Scientist: What is the target, and where does the binder sit?

Colleague: The target is a eukaryotic superoxide dismutase. A 73-residue minibinder lays its second and third helices across a largely helical site and an adjoining loop. Every structure and binding change here is a computed prediction, not a measurement.

Scientist: The target sequence is: MAGKEAPSITDLQKGAFKAGGPTRNAGGGHYNHALFWKTMGPAKESGSPSPALAKAIDEAFGSMDEMKAKFNAAATGQFGSGWSWLGVQADGKLAVVGTPNQDNPLMEGATATPMNVILGCDVWEHAYYLKYQNRRPEYVENWWNVVNWGYVSEIYDKYASKGMPVPVEG

The starting binder, our initial working design, is: MSELRRLIEEILYSILDEVIELREENPDISSAVLREEFMYRMHEYQVKMIGNPELIDIFFEVRDEVEEDLRRR

Co-folded model of the target and the binder:
Amino acid sequence: MAGKEAPSITDLQKGAFKAGGPTRNAGGGHYNHALFWKTMGPAKESGSPSPALAKAIDEAFGSMDEMKAKFNAAATGQFGSGWSWLGVQADGKLAVVGTPNQDNPLMEGATATPMNVILGCDVWEHAYYLKYQNRRPEYVENWWNVVNWGYVSEIYDKYASKGMPVPVEG
Amino acid sequence: MSELRRLIEEILYSILDEVIELREENPDISSAVLREEFMYRMHEYQVKMIGNPELIDIFFEVRDEVEEDLRRR
């Protein structure tokens, strides 16, 4: 009735790594780019994390700056094309992990750190190459300025903190 | 409004026109699929503008306006 008979792109992520081929590559790309799209906005509207998300960041990393440092390290350490992620692990604690290509931490088997992601940064070569001439760290630093923390906090509160994958369909 | 904003508007509304034409050519296409198509066409511009602080704020403001326009149609 409510569309549960056909799996959504979000529902397909768990099995996508083992499925391989277009399900992994195109399905992962779709999810990853949709989340990237939704979590960005004008810098003057970037804001700050909600109290709940800020507390979770402090508990997991010590501070916002330490979280960003780990995120940036995962982004620059993701050699070649890939993504850096912030998400909620099964135990409810936030973590940071990088994934290659169009893999993401929702995909069972794709990373040692499975999690429901709330924020991701596209660090594929074409994402930064023309402007930054392989200066990936500068690209990621500029990206932090346009993260929509209101939306990231909303999807944390509504989905990820409750052990649910963040939907990107709507 | 700035000349940069007008140029960005021209680009992004051109993408909106392309997506609306897609709906006219495919009347059964869902609004979710149209928004996905809009997102993918915008992605290359979005990524290129992240590195330019003067452009990126304008881009996201216009992106949000155009996306709202698509949603209402």

Does changing the binder's glutamate 67 to methionine disrupt association?

Colleague: Yes, predicted association is weaker. On helix 3, Glu67 rests against the target's Trp37 and hydrogen-bonds to it. Methionine is a poor substitute in that bond, which may explain the loss, though this design cannot be placed reliably on the target.

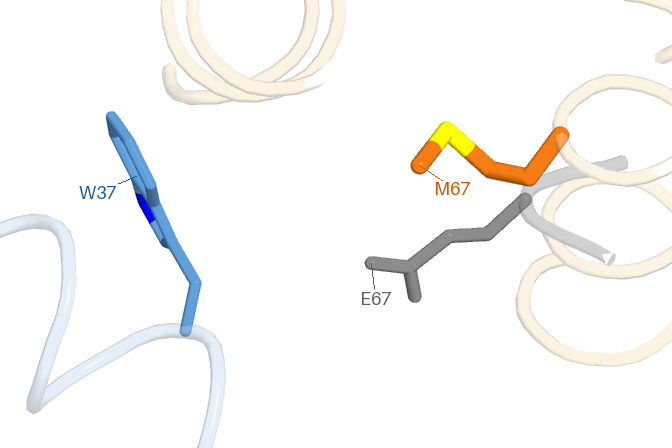
Glutamate 67 to methionine, with the old side chain gray, the new one orange and the target's Trp37 blue. Each close-up shows one of several predicted models, with close polar atoms joined by dashes; some don't hold up in repeat predictions, and the text doesn't count them.

Scientist: Suppose we change arginine 63 to glutamate. Is that an upgrade?

Colleague: No, a large predicted downgrade. Arg63, also on helix 3, lies against target Trp37 and hydrogen-bonds to the backbone of Trp37 and Met40. Glutamate cannot donate such bonds to backbone carbonyls, and no dependable binding arrangement emerges.

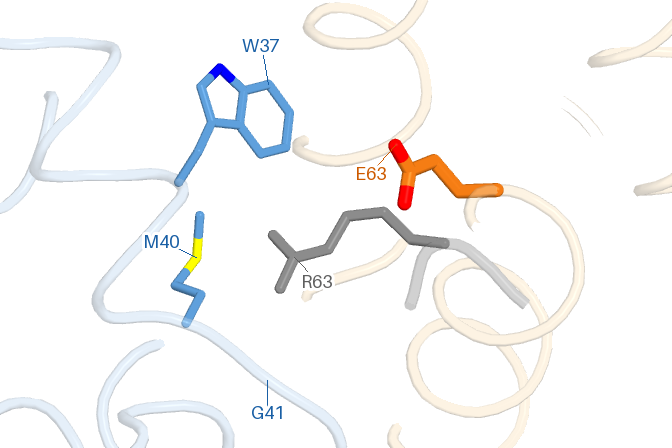
Arginine 63 to glutamate, with target Trp37, Met40 and Gly41.

Scientist: Claim: arginine 63 to alanine makes a better binder. Agree or disagree?

Colleague: Disagree; it is predicted to bind far worse, and its placement is uncertain. Alanine adds no negative charge, so losing arginine's reach and hydrogen bonds seems damaging enough alone.

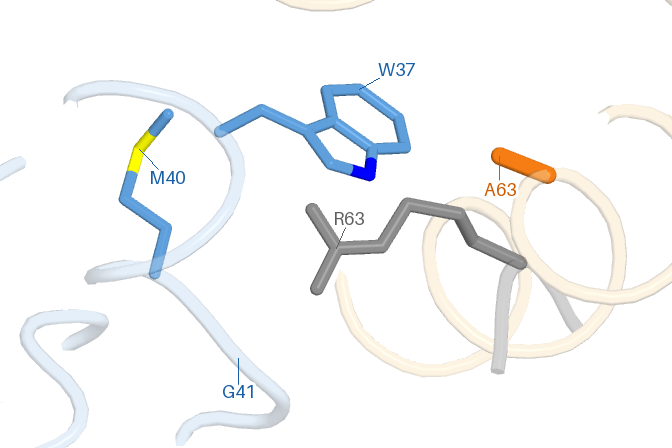
Arginine 63 to alanine, with target Trp37, Met40 and Gly41.

Scientist: Can you tell me whether phenylalanine 60 to tyrosine improves affinity?

Colleague: Predicted affinity drops sharply. Phe60 on helix 3 nestles among the target's Met40, Gly41, Pro42 and Val146. Tyrosine's extra hydroxyl may lack room or a polar partner there, but the modelled complex is too uncertain to say.

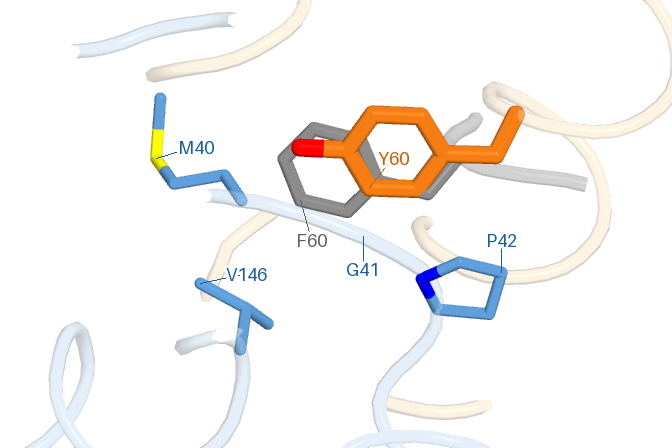
Phenylalanine 60 to tyrosine, with target Met40, Gly41, Pro42 and Val146.

Scientist: Does glutamate 36 to proline disrupt association?

Colleague: No, predicted association is essentially unaffected. On helix 2, proline still touches target His30 but gives up glutamate's hydrogen bond to it. The binder's His43 also loses its bond to target His33. Neither bond appears essential here, and the working design stays.

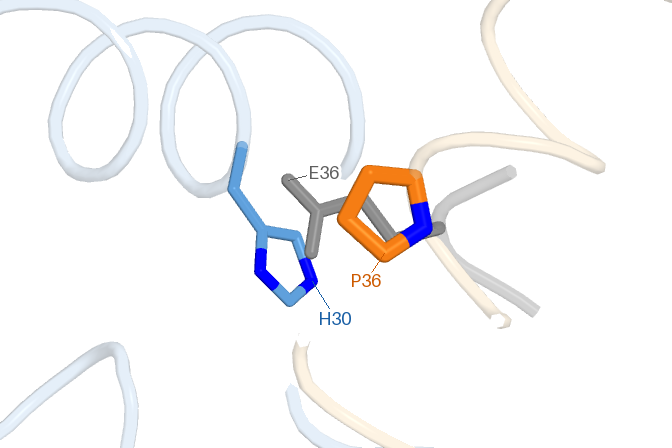
Glutamate 36 to proline near target His30, with the old binder laid onto the new pose.

Scientist: Would lysine 48 to arginine be an upgrade?

Colleague: No, the prediction is more of a wash. Lys48 on helix 2 has no lasting target contact. Arginine keeps the charge and reaches target Leu130, apparently to little benefit.

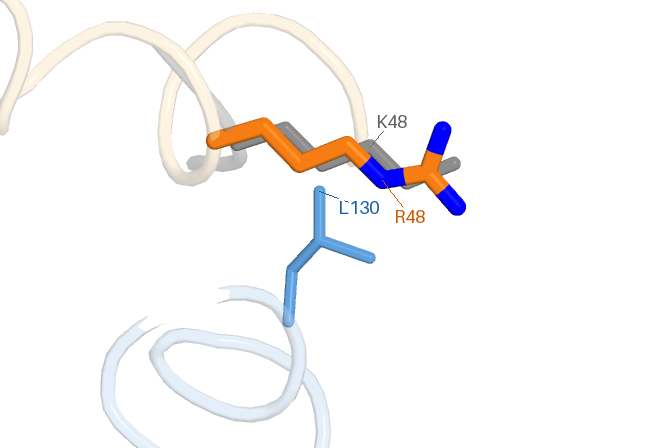
Lysine 48 to arginine, with target Leu130.

Scientist: Claim: methionine 39 to glycine beats the working design. Do you agree?

Colleague: I disagree; modelled binding is worse. Met39 on helix 2 covers the target's His33, Ala34 and Trp37. Glycine removes that nonpolar side chain and may loosen the helix too. The design has no well-defined position on the target.

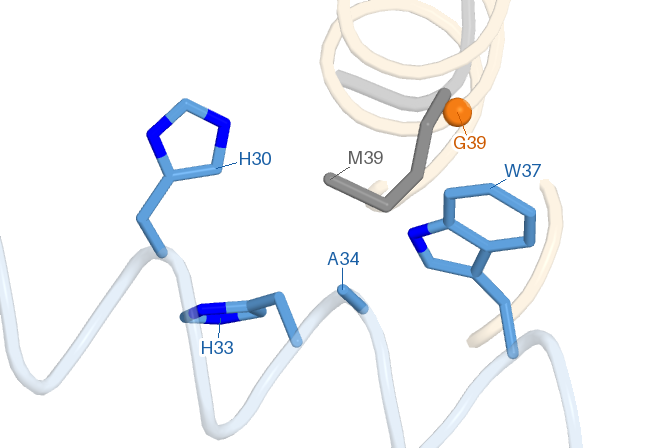
Methionine 39 to glycine, with target His30, His33, Ala34 and Trp37.

Scientist: Does lysine 48 to threonine improve affinity?

Colleague: No, computed affinity is steady. Where lysine has no regular partner, threonine only grazes target Ala127 and Leu130, probably too lightly to matter.

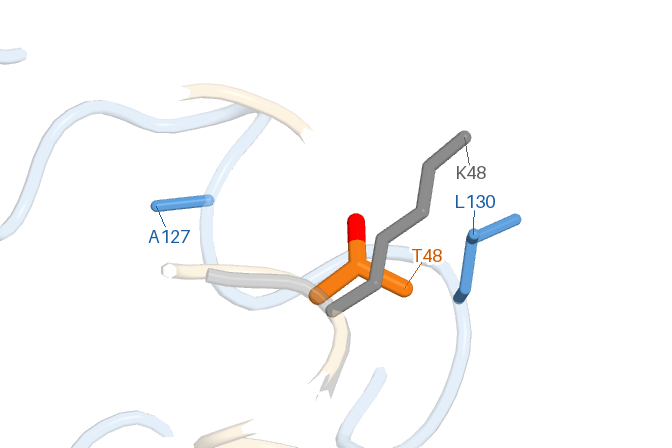
Lysine 48 to threonine, with target Ala127 and Leu130.

Scientist: Is association disrupted by glutamate 67 to arginine?

Colleague: Yes, it is predicted to suffer, and the complex becomes uncertain. Glu67 probably accepts a hydrogen bond from the ring NH of target Trp37. Arginine, like methionine, is ill suited to that role.

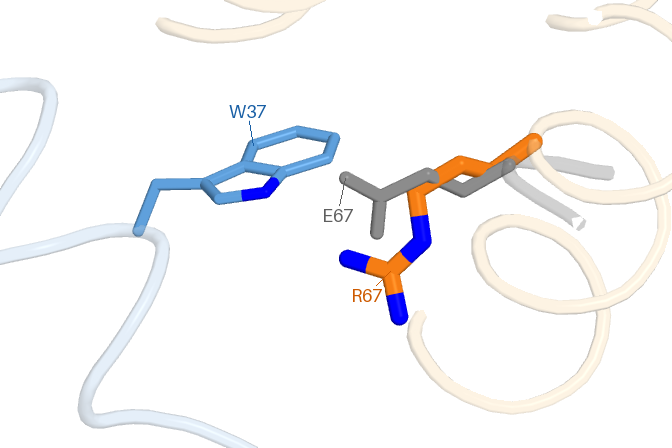
Glutamate 67 to arginine, with target Trp37.

Scientist: Suppose the edit is glutamine 46 to valine. An upgrade?

Colleague: No, about even in the prediction. This helix 2 position trades target Met40 for Trp37 as the binder shifts. The binder's Val47 and Ile50 gain contacts while its Phe38 and Tyr40 lose some, perhaps cancelling out. The starting binder remains the working design.

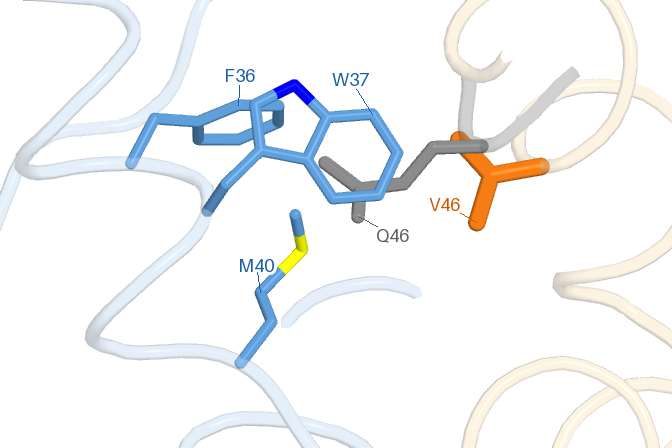
Glutamine 46 to valine, with target Phe36, Trp37 and Met40.

Scientist: Claim: histidine 43 to glutamate gives a better binder. Agree or disagree?

Colleague: Agree, it is predicted to bind better, and it becomes the working design. His43 on helix 2 hydrogen-bonds to target His33 and Asp122 and touches Phe36. Glutamate keeps the His33 bond and Phe36 contact, but puts a negative charge near Asp122, which ordinarily costs something. Compensation may come from elsewhere: the binder's Gln46 now hydrogen-bonds to target Tyr139, and its Val47 settles against that same tyrosine.

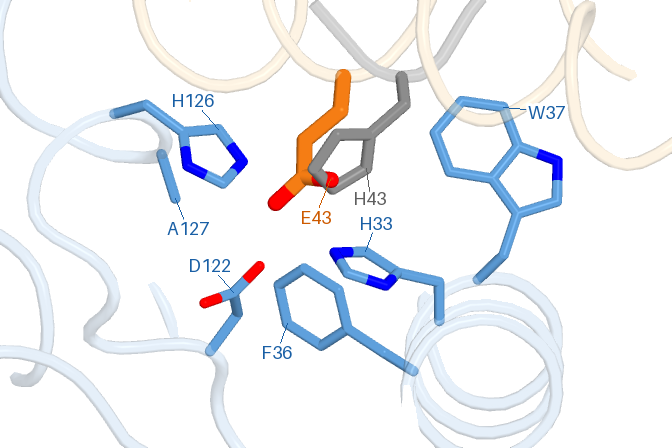
Histidine 43 to glutamate, with target residues including His33, Phe36 and Asp122.

Scientist: With Glu43 in the binder, does arginine 63 to glutamate improve affinity?

Colleague: No, expected affinity again falls steeply, with no trustworthy placement. Arginine's bonds to the backbone of target Trp37 and Met40 seem to remain important.

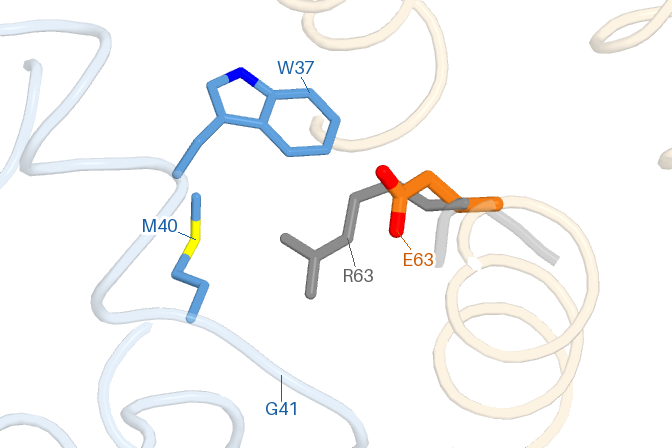
Arginine 63 to glutamate, with target Trp37, Met40 and Gly41.

Scientist: Does glutamate 36 to leucine disrupt association?

Colleague: No, association is predicted to strengthen, and the edit is carried forward. Glu36 touches target His30 without a hydrogen bond at this stage. Leucine instead leans on target His33, as the binder's Tyr40 now does. A nonpolar side chain may cover that ring well, and it is easier to remove from water than a carboxylate.

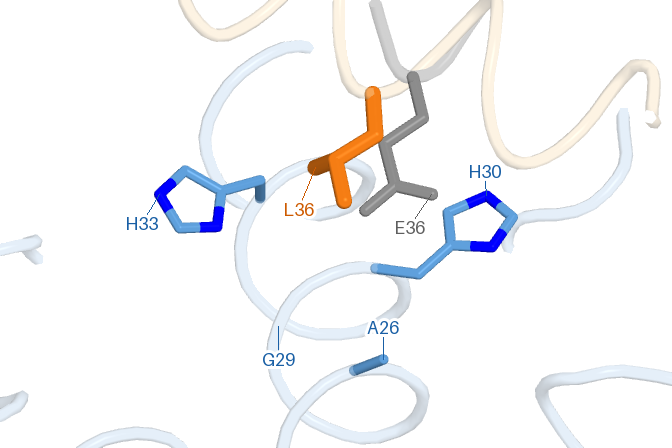
Glutamate 36 to leucine, with target Ala26, Gly29, His30 and His33.

Scientist: Suppose we then change leucine 36 to isoleucine. Is that an upgrade?

Colleague: No, a predicted wash, so leucine stays. The contact moves from target His33 to His30, suggesting that either shape of bulky nonpolar side chain serves.

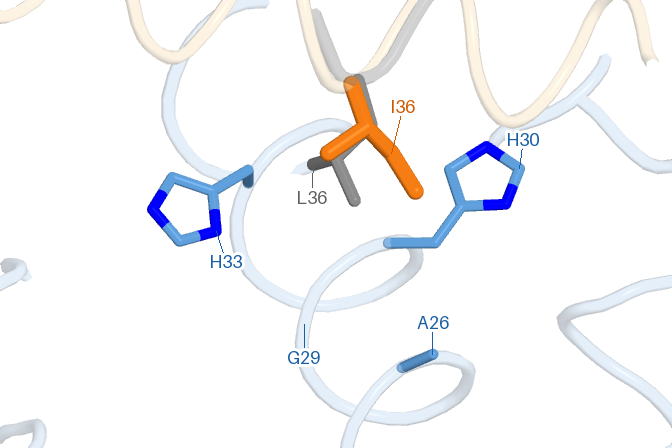
Leucine 36 to isoleucine, with target Ala26, Gly29, His30 and His33.

Scientist: Claim: glutamate 44 to methionine outdoes the working design. Agree?

Colleague: Agree, computed binding is better, and the edit is kept. Neither residue at this helix 2 position holds a steady target contact, so direct contacts don't explain it. The binder's Phe38 and Glu67 regain packing against target Trp37 while its Phe59 loses it, so the effect may be indirect.

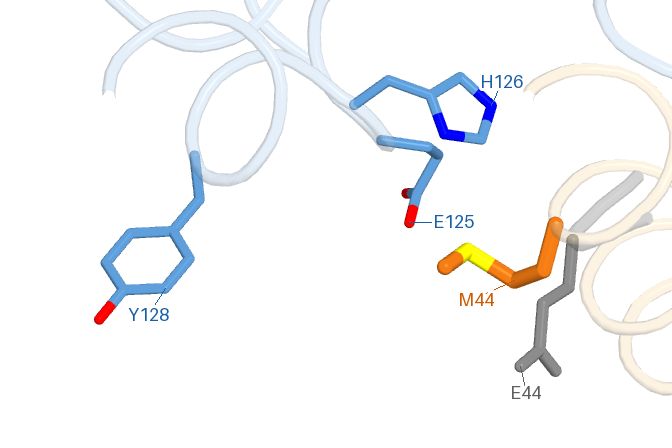
Glutamate 44 to methionine, with target Glu125, His126 and Tyr128.

Scientist: Can you tell me whether lysine 48 to alanine improves affinity?

Colleague: Predicted affinity drops, so lysine stays. Lysine has no persistent partner and alanine merely brushes target Lys131, which leaves the decline unexplained.

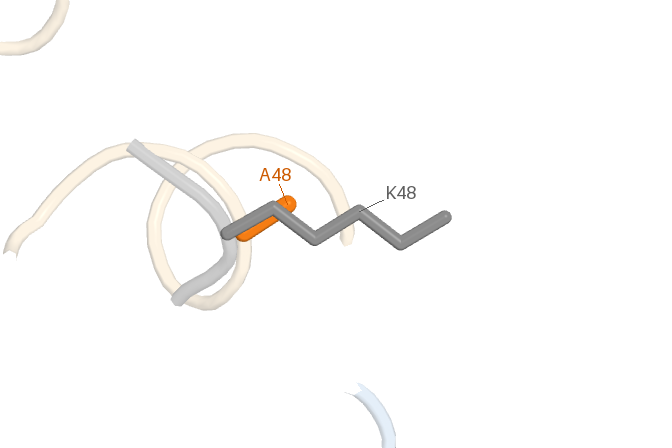
Lysine 48 to alanine, with no target residue close enough to be drawn.

Scientist: Which design is best overall?

Colleague: The one combining histidine 43 to glutamate, glutamate 36 to leucine and glutamate 44 to methionine. It is predicted to bind far better than the start, with a confidently modelled interface. Its sequence is: MSELRRLIEEILYSILDEVIELREENPDISSAVLRLEFMYRMEMYQVKMIGNPELIDIFFEVRDEVEEDLRRR

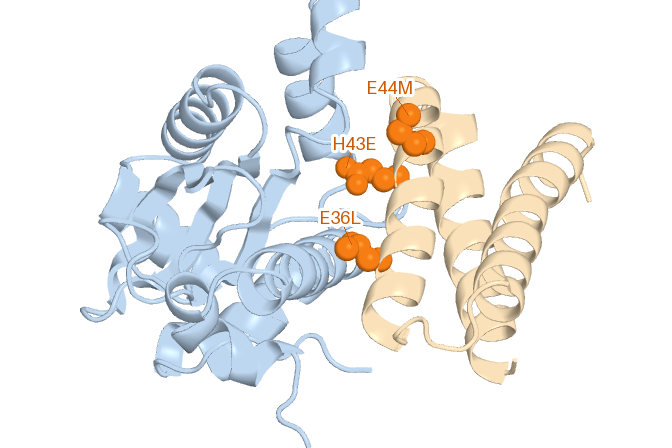
The whole final complex, with the target pale blue, the binder pale orange and the side chains that differ from the start as orange spheres.

Scientist: So what does this target want from a binder?

Colleague: The predictions favor surrounding the target's Trp37 and the loop after it with both packing and hydrogen bonds. In the binder, that means a substantial nonpolar side chain like Met39, the plain aromatic ring of Phe60, Arg63 as a donor to the target backbone, and an acceptor like Glu67.

Near target His33, they favor leucine or isoleucine at binder position 36 and glutamate at 43. The binder's Gln46, Val47 and Ile50 extend the interface over target Tyr139, though no design establishes how much those contacts contribute. Methionine is preferred to glutamate at 44, for unclear reasons.

They argue against glycine at 39, tyrosine at 60, alanine or glutamate at 63, and methionine or arginine at 67. Position 48 tolerates arginine or threonine in the starting binder, yet alanine lowers predicted binding in the improved one, so even a position without steady contacts is not necessarily free to change.